# Editing a minibinder against 5-hydroxyisourate hydrolase

The target was 5-hydroxyisourate hydrolase from *Callorhinchus milii*.

Target sequence: MSIRRLQRVQDHFLTVKGKDSAACSMPTSPLTTHILNTAQGVPAASVAISISRLESQGWTEVAKGITNSDGRCPGLFTPQTFSAGTYKMQFETGDYWQSLQQSSVYPYVQIVFNISDVSQKYHIALLLSPFSYTTYRGS

Starting binder: GDGDADPSRYYFLEIHWRAYLDGEPGPADLTSVFAIRYPEDARDILRVLLSVFPDARYEAFLRDANGNLVAYYRQ

Folding the sequences together gives this model.
Amino acid sequence: MSIRRLQRVQDHFLTVKGKDSAACSMPTSPLTTHILNTAQGVPAASVAISISRLESQGWTEVAKGITNSDGRCPGLFTPQTFSAGTYKMQFETGDYWQSLQQSSVYPYVQIVFNISDVSQKYHIALLLSPFSYTTYRGS
Amino acid sequence: GDGDADPSRYYFLEIHWRAYLDGEPGPADLTSVFAIRYPEDARDILRVLLSVFPDARYEAFLRDANGNLVAYYRQ
Repeated sequence: MSIRRLQRVQDHFLTVKGKDSAACSMPTSPLTTHILNTAQGVPAASVAISISRLESQGWTEVAKGITNSDGRCPGLFTPQTFSAGTYKMQFETGDYWQSLQQSSVYPYVQIVFNISDVSQKYHIALLLSPFSYTTYRGS
Repeated sequence: GDGDADPSRYYFLEIHWRAYLDGEPGPADLTSVFAIRYPEDARDILRVLLSVFPDARYEAFLRDANGNLVAYYRQ
């Protein structure tokens, strides 16, 4: 397998994030996400997402939203002050599969990551199937 | 679903990996998680990964439904 083939798979996932269809309405955000349903080859629409930040008393929810037809959630996380810390994104993937009448094993997917440089943009990509998932967490 | 999607019946293979070609890393570090019924199938999944990406670097954790580590693999 060539590196170009691997890059093409990853580029395809990023391209599906709706650059061609919805770019005119998307605000700039330091933390974005994109979900692809790899079982059906489509973006995962209508997935509920929450973002929490770890604080001294535990997780504090700081944002929530639902994915659009491109599997993206523009404007999900647009804080006035973007703080360093440990963040958790929770994707309600069990409800998503249930809405498609598809059996699955994960009631939800959680991705926990650290943000130390608040001047950077972070993108969480999720490749989703009923019994497996792959995520990319770049910075 | 009801009983056919019961997490207690599965092991979870979590793979942190990156592809390499001629010493050059691919564009991303990936995390893949597979729910499997039989713990011995973890090696077959890793063999498939390496058949597609022969120089991939990975660290993998196989856990039971209670979160207990059952096996660890790396390359």

All structures and binding outcomes here were predicted by computer, and none was measured.

## 1. Y10P/T31N

The binder's loop residue Tyr10 rested against the target's Val105 and Phe131, while Thr31, in its second strand, formed a backbone hydrogen bond with target Thr135. Replacing both was predicted to be damaging, and the starting design remained the incumbent. No reliable binding arrangement emerged. Proline removes the aromatic ring and asparagine favors strands less than threonine, so either could have been responsible.

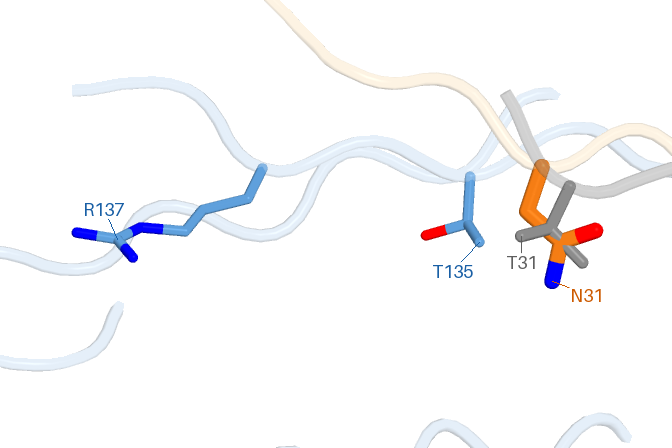
T31N near target Thr135 and Arg137, with the old side chain gray, the new one orange and target residues blue. The close-ups each come from a single predicted structure, whose polar contacts are dashed; the description keeps to bonds found in a majority of the models.

## 2. L21N

Leu21, in a binder loop, lay against the target's Ser2 and Ile3. With asparagine there, computed binding went down. The binder could not be placed with confidence, leaving the cause unclear, although asparagine's distinctive backbone preferences may have disturbed the loop.

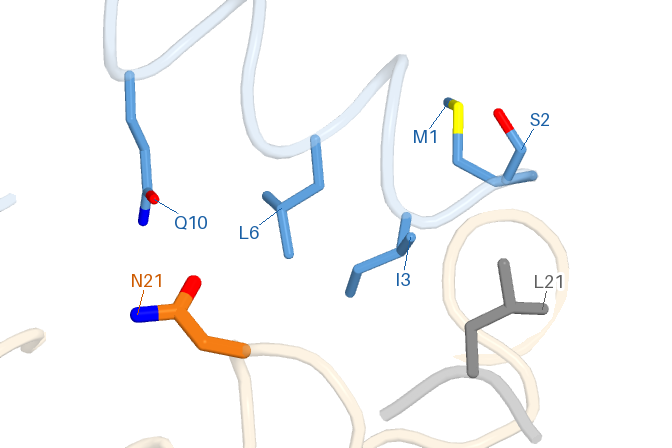
L21N laid onto the earlier pose, near target Ser2, Ile3 and Leu6.

## 3. S32H/A35V

Both edits fell in the binder's second strand. Ser32 hydrogen-bonded to target Thr134, while Ala35 touched target Val105 and Phe131 and made hydrogen bonds through its backbone to Tyr106 and Phe131. The pair was predicted to be damaging. No dependable pose was found, perhaps because one or both replacements upset the strand's close fit.

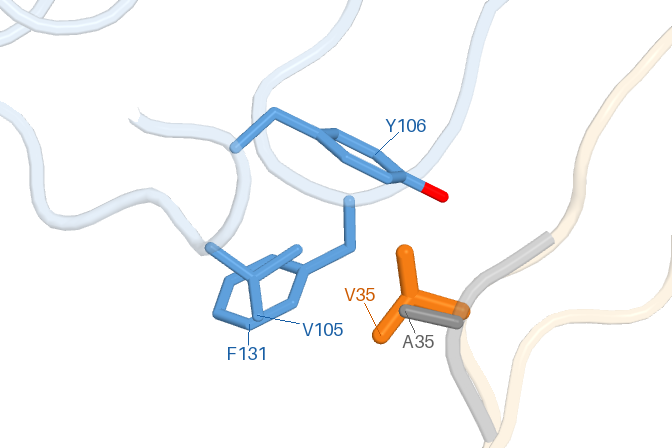
A35V laid onto the earlier pose, near target Val105, Tyr106 and Phe131.

## 4. A28T/L30N

Earlier in that strand, Ala28 contacted target Tyr136 and Leu30 contacted target Thr134. The edits were predicted to be tolerated, without displacing the incumbent. Thr28 kept the tyrosine contact, but Asn30 only grazed the target. As the binder repositioned, its Trp17 reached target Phe13 and Val16, its Phe34 reached target Val9, and its Ala35 lost the bond to target Tyr106. Gains and losses may have cancelled.

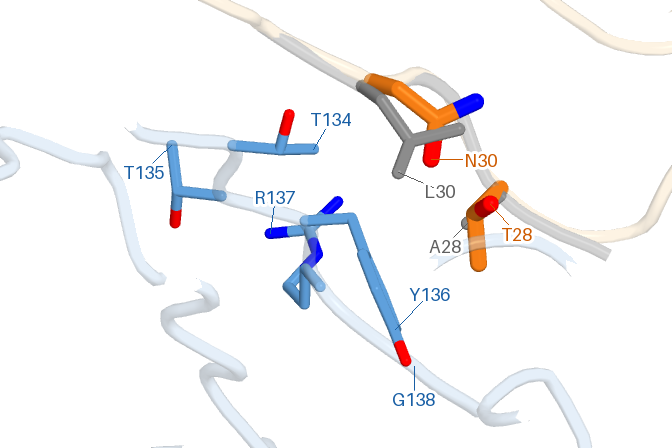
A28T/L30N near target Thr134 and Tyr136, with the old binder laid onto the new pose.

## 5. D4N/A19V

The binder's loop residue Asp4 brushed target Ser103 and Phe131, and Ala19, in its first strand, touched target Leu6. Computed binding was essentially unchanged, so the incumbent stayed. Asn4 skimmed target Ser103 and Ser104, and Val19 still met Leu6. These conservative edits apparently added little.

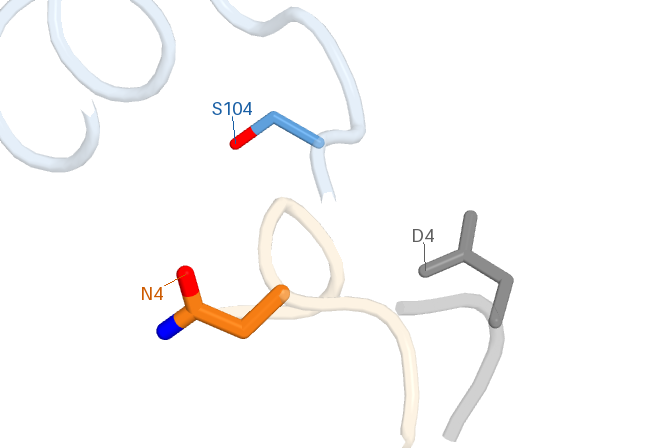
D4N near target Ser104, with the old binder laid onto the new pose.

## 6. L21Q/A28L

These edits replaced binder Leu21, beside target Ser2 and Ile3, and binder Ala28, beside target Tyr136. They were predicted to be tolerated but were not kept. Gln21 had no lasting partner, while Leu28 stayed against Tyr136. Either Leu28 compensated or Leu21's contacts were dispensable, so lost hydrophobic contact alone may not explain design 2.

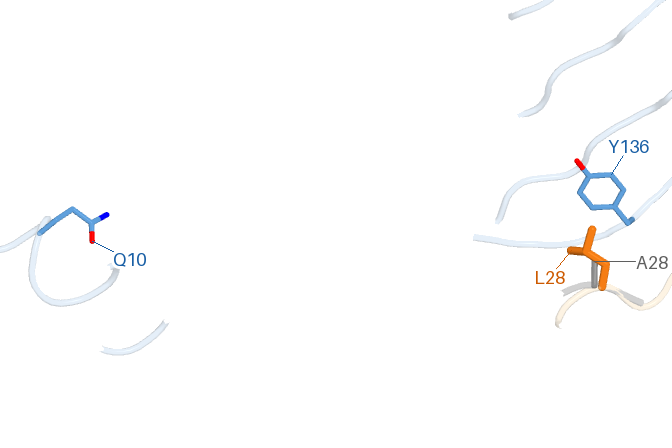
A28L near target Gln10 and Tyr136.

## 7. A28T/I45V

Binder Ala28 sat against target Tyr136, whereas Ile45, in the binder's helix, had no consistent target contact. Computed binding went up sharply, and this design became the incumbent.

Thr28 retained Tyr136, and Val45 still had no regular partner. The binder settled differently, however: its Leu21 reached target Tyr136, and its Glu24 hydrogen-bonded to target Ser139, including its backbone. Threonine suits a strand, and valine may have adjusted the binder's internal packing, together favoring the new position. Neither edit was tested alone, and A28T had brought no net gain alongside L30N.

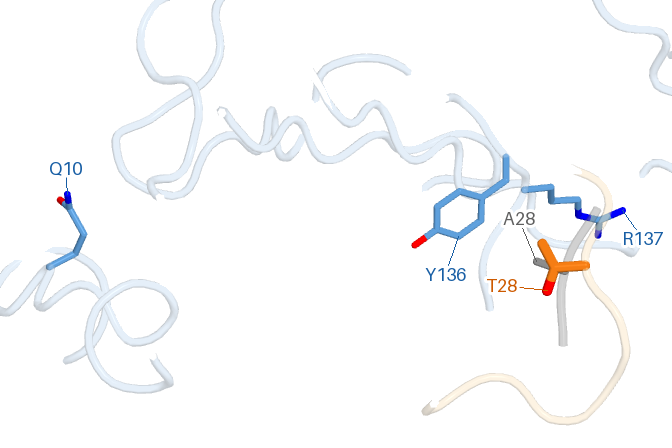
A28T near target Gln10, Tyr136 and Arg137.

## 8. D2E/A35S

In the new incumbent, loop residue Asp2 grazed target Gln98, and Ala35 both touched target Phe131 and paired with its backbone. The edits were predicted to be severely damaging, and no convincing complex formed. Because Asp2 was peripheral, position 35 was the likelier cause. Serine is small, but its hydroxyl may be poorly suited to those nonpolar surroundings.

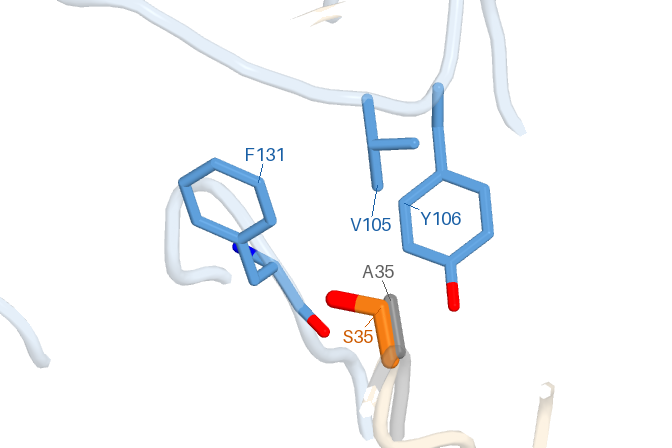
A35S laid onto the earlier pose, near target Val105, Tyr106 and Phe131.

## 9. E24Q/A35E

The binder's loop residue Glu24 lay against target Gly138 and hydrogen-bonded to Ser139, while binder Ala35 adjoined target Phe131. Computed binding went down steeply. With no trustworthy pose, the blame could not be divided: Gln24 removed a charge near the end of the target chain, and Glu35 placed one beside an aromatic ring.

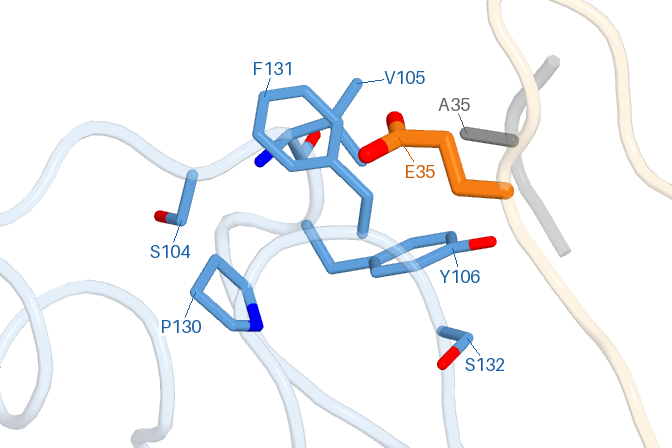
A35E laid onto the earlier pose, near target Val105, Tyr106 and Phe131.

## 10. Y10V/T31I

Binder Tyr10 now contacted target Phe131, and binder Thr31 still paired with the backbone of target Thr135. This combination was predicted to be highly damaging, and the binder's placement became uncertain. Isoleucine suits strands, so weak strand preference could not explain both this result and design 1. Both designs removed Tyr10's ring and Thr31's hydroxyl, and either might matter.

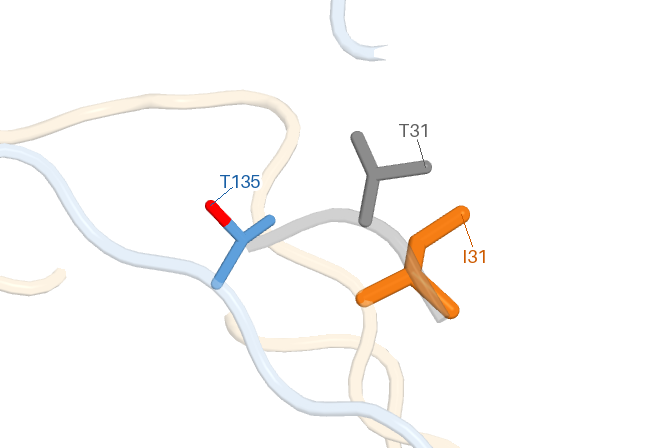
T31I near target Thr135.

## 11. A35F

This edit changed only binder Ala35, which was nestled against target Phe131 and bonded to its backbone. Computed binding went down by a large margin, with no credible pose. Here position 35 alone was responsible. Together with the valine, serine and glutamate designs, this suggested a site best matched by a small, nonpolar methyl group.

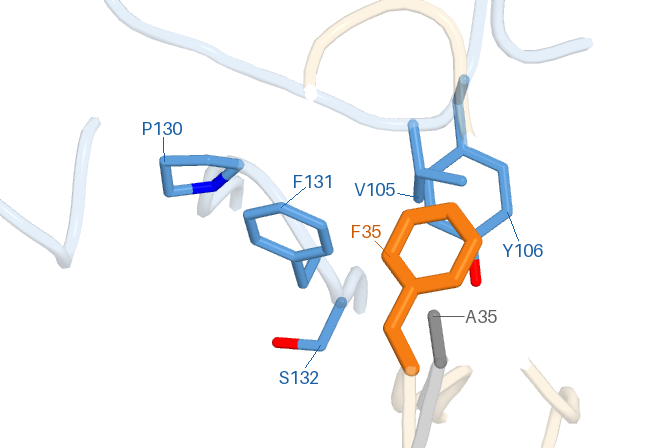
A35F laid onto the earlier pose, near target Val105, Tyr106 and Phe131.

## 12. G3D/G23D/Y38E

Three binder loop positions became acidic. Gly3 had hydrogen-bonded through its backbone to target Ser103, Gly23 had brushed target Ser139, and Tyr38 had no persistent partner. The set was predicted to be advantageous and became the incumbent.

Asp3 and Glu38 made no stable target contact, and Asp23 only skimmed target Lys17 and Asp20. The binder moved, loosening its Ala5 and Pro7 from target Ser104, Val105 and Phe131. In exchange, binder Trp17 and Phe53 met target Phe13, and binder Val48 met target Gln10. Better hydrophobic contact with the target's helix plausibly explained the gain, though no single edit could be credited.

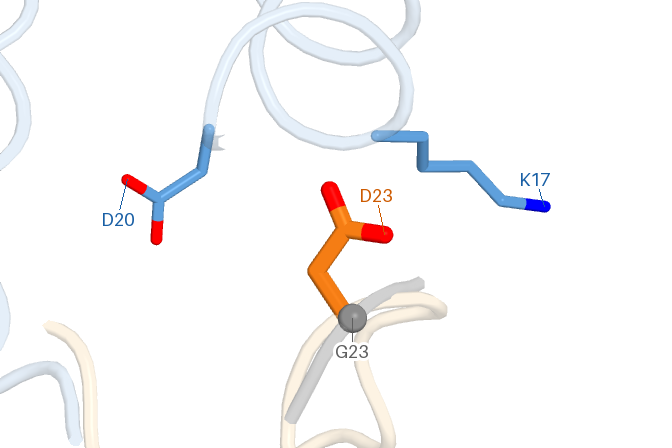
G23D near target Lys17 and Asp20, with the old binder laid onto the new pose.

## 13. E24T/D29A/A35L

Binder Glu24 engaged target Gly138 and Ser139. In the binder's second strand, Asp29 lightly touched target Thr135, Tyr136 and Arg137, and Ala35 paired with target Phe131. The edits were predicted to be strongly damaging. No reliable pose remained, possibly because shortening residue 24, neutralizing residue 29 and enlarging residue 35 disturbed both ends of the paired region.

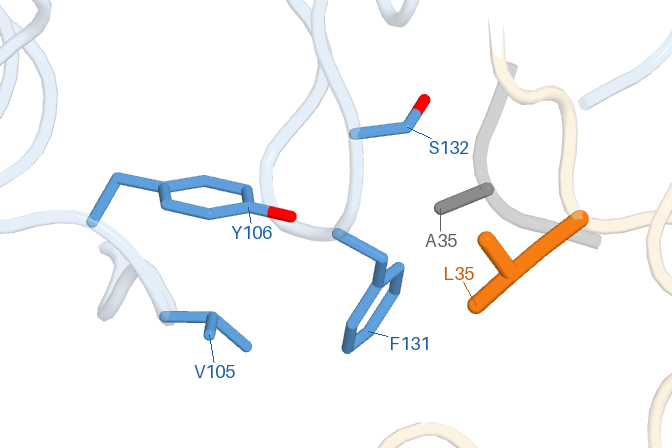
A35L near target Val105, Tyr106 and Phe131.

## 14. V33F/A35L

Binder Val33 touched target Tyr106 and Tyr133 and paired with the latter's backbone, as Ala35 did with Phe131. Computed binding went down.

Both new residues kept their backbone bonds. Phe33 retained Tyr133 but lacked the Tyr106 contact, Leu35 touched target Val105, Tyr106 and Phe131, and binder Val48 gained a hydrogen bond from its backbone to target Gln10. Leucine could therefore be accommodated, but the bulkier pair may have fitted less comfortably despite the added contacts.

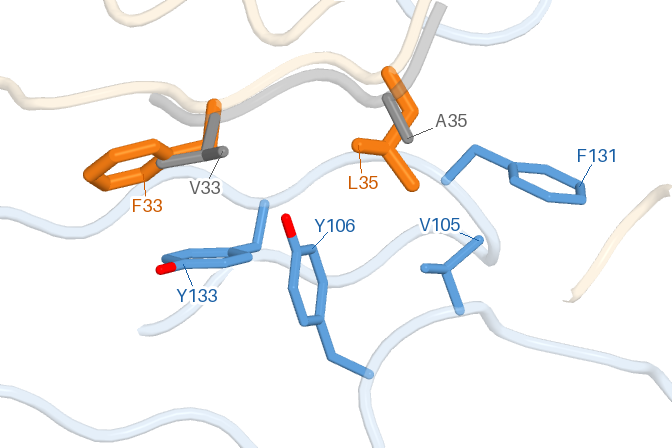
V33F/A35L near target Val105, Tyr106, Phe131 and Tyr133.

## 15. E59R

Glu59, in the binder's third strand, had no sustained contact with the target. Reversing its charge was predicted to be advantageous, and the edit was carried forward.

Arg59 did not engage the target either. Elsewhere, binder Trp17 gained target Val16, binder Pro25 gained target Ser139, and binder Phe34 gained target His12. The effect appeared indirect, perhaps acting through the acidic binder's charge balance or the stability of its sheet.

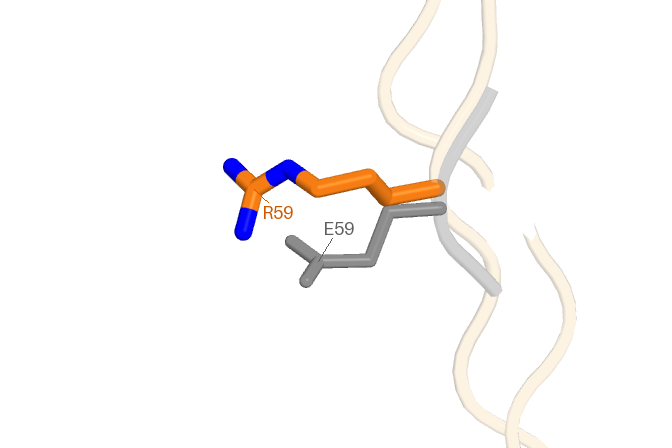
E59R, with no target residue close enough to be drawn.

## 16. H16L/S51Q

Neither His16, in the binder's first strand, nor Ser51, in its helix, regularly touched the target. With both replaced, computed binding went down. The new residues also stayed clear, but the binder shifted and its Trp17 lost target Phe13 and Val16. That loss may have outweighed any relief from binder Asp23 leaving the like-charged target Asp20.

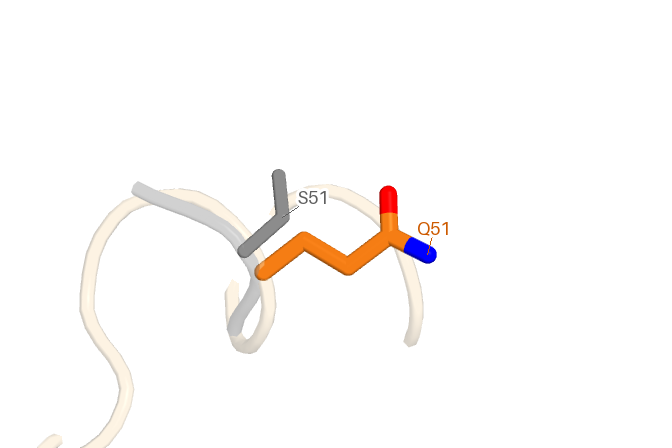
S51Q, with no target residue close enough to be drawn.

## 17. D23N/E24Y

Binder Asp23 lay against target Asp20 and Ser21, hydrogen-bonding to the serine's backbone despite the neighboring negative charge. Binder Glu24 touched target Gly138 and bonded to Ser139. The pair of edits was predicted to be damaging.

Asn23 moved to target Lys17, and Tyr24 lay against target Tyr136 and Gly138, without the former hydrogen bonds. Binder Pro25 also lost target Ser139, and binder Asp44 lost target Met1. The polar anchors were probably worth more than the relieved repulsion and added aromatic contact.

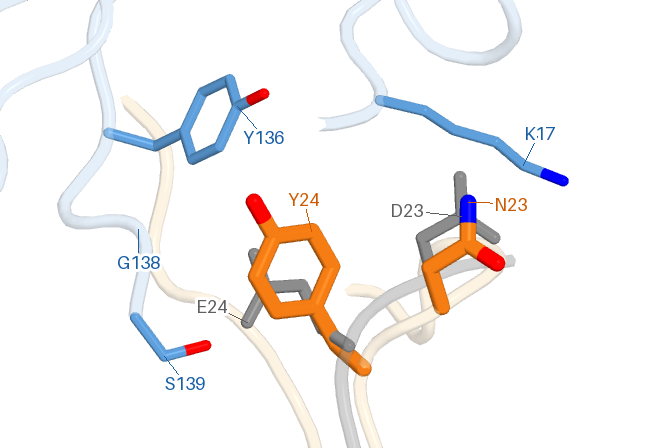
D23N/E24Y near target Lys17, Tyr136, Gly138 and Ser139, with the old binder laid onto the new pose.

## The resulting binder

Design 15 was the best overall, carrying G3D/G23D/A28T/Y38E/I45V/E59R. Its computed binding was far above the starting design's, and its interface was predicted with confidence.

Final binder: GDDDADPSRYYFLEIHWRAYLDDEPGPTDLTSVFAIREPEDARDVLRVLLSVFPDARYRAFLRDANGNLVAYYRQ

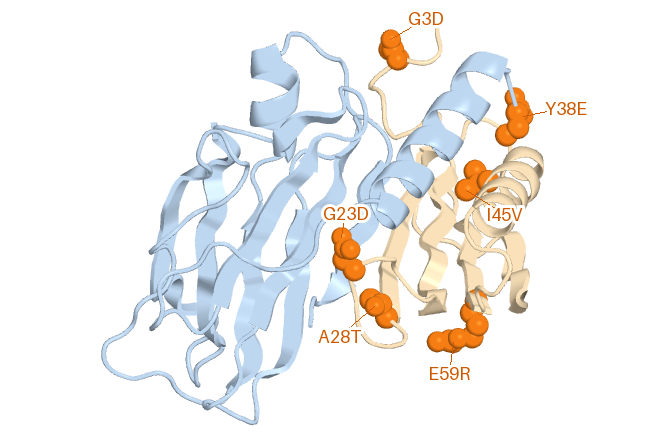
The whole final complex, with the target pale blue, the binder pale orange and side chains that differ from the start as orange spheres.

## What this target wants from a binder

The predictions favored a strand running along the target's Phe131 to Thr135, with binder Thr31, Val33 and Ala35 pairing with target Thr135, Tyr133 and Phe131, respectively. Binder Ser32 added a hydrogen bond to target Thr134. Position 35 appeared to need alanine, since every design replacing it fared worse, although only phenylalanine was tested alone. Nearby, the binder's aromatic Tyr10 and Phe12 covered target Val105, Tyr106 and Phe131.

The favored designs also presented a hydrophobic face to the target's helix. Binder Trp17, Phe34, Val45, Leu49, Val52 and Phe53 surrounded target Phe13, although most were never varied. At the edges, acidic residues supplied hydrogen bonds: binder Glu24 to target Ser139, Asp23 to Ser21, and Asp41 and Asp44 to Met1. Binder position 28, against target Tyr136, accepted alanine, leucine or threonine.

The predictions argued against added bulk at binder positions 32, 33 and 35, polar side chains at 35, and replacing Glu24 or the Tyr10 and Thr31 pair, though most of this evidence came from combined edits. They also favored attention to residues outside direct contact, where edits accompanied both gains and losses in computed binding.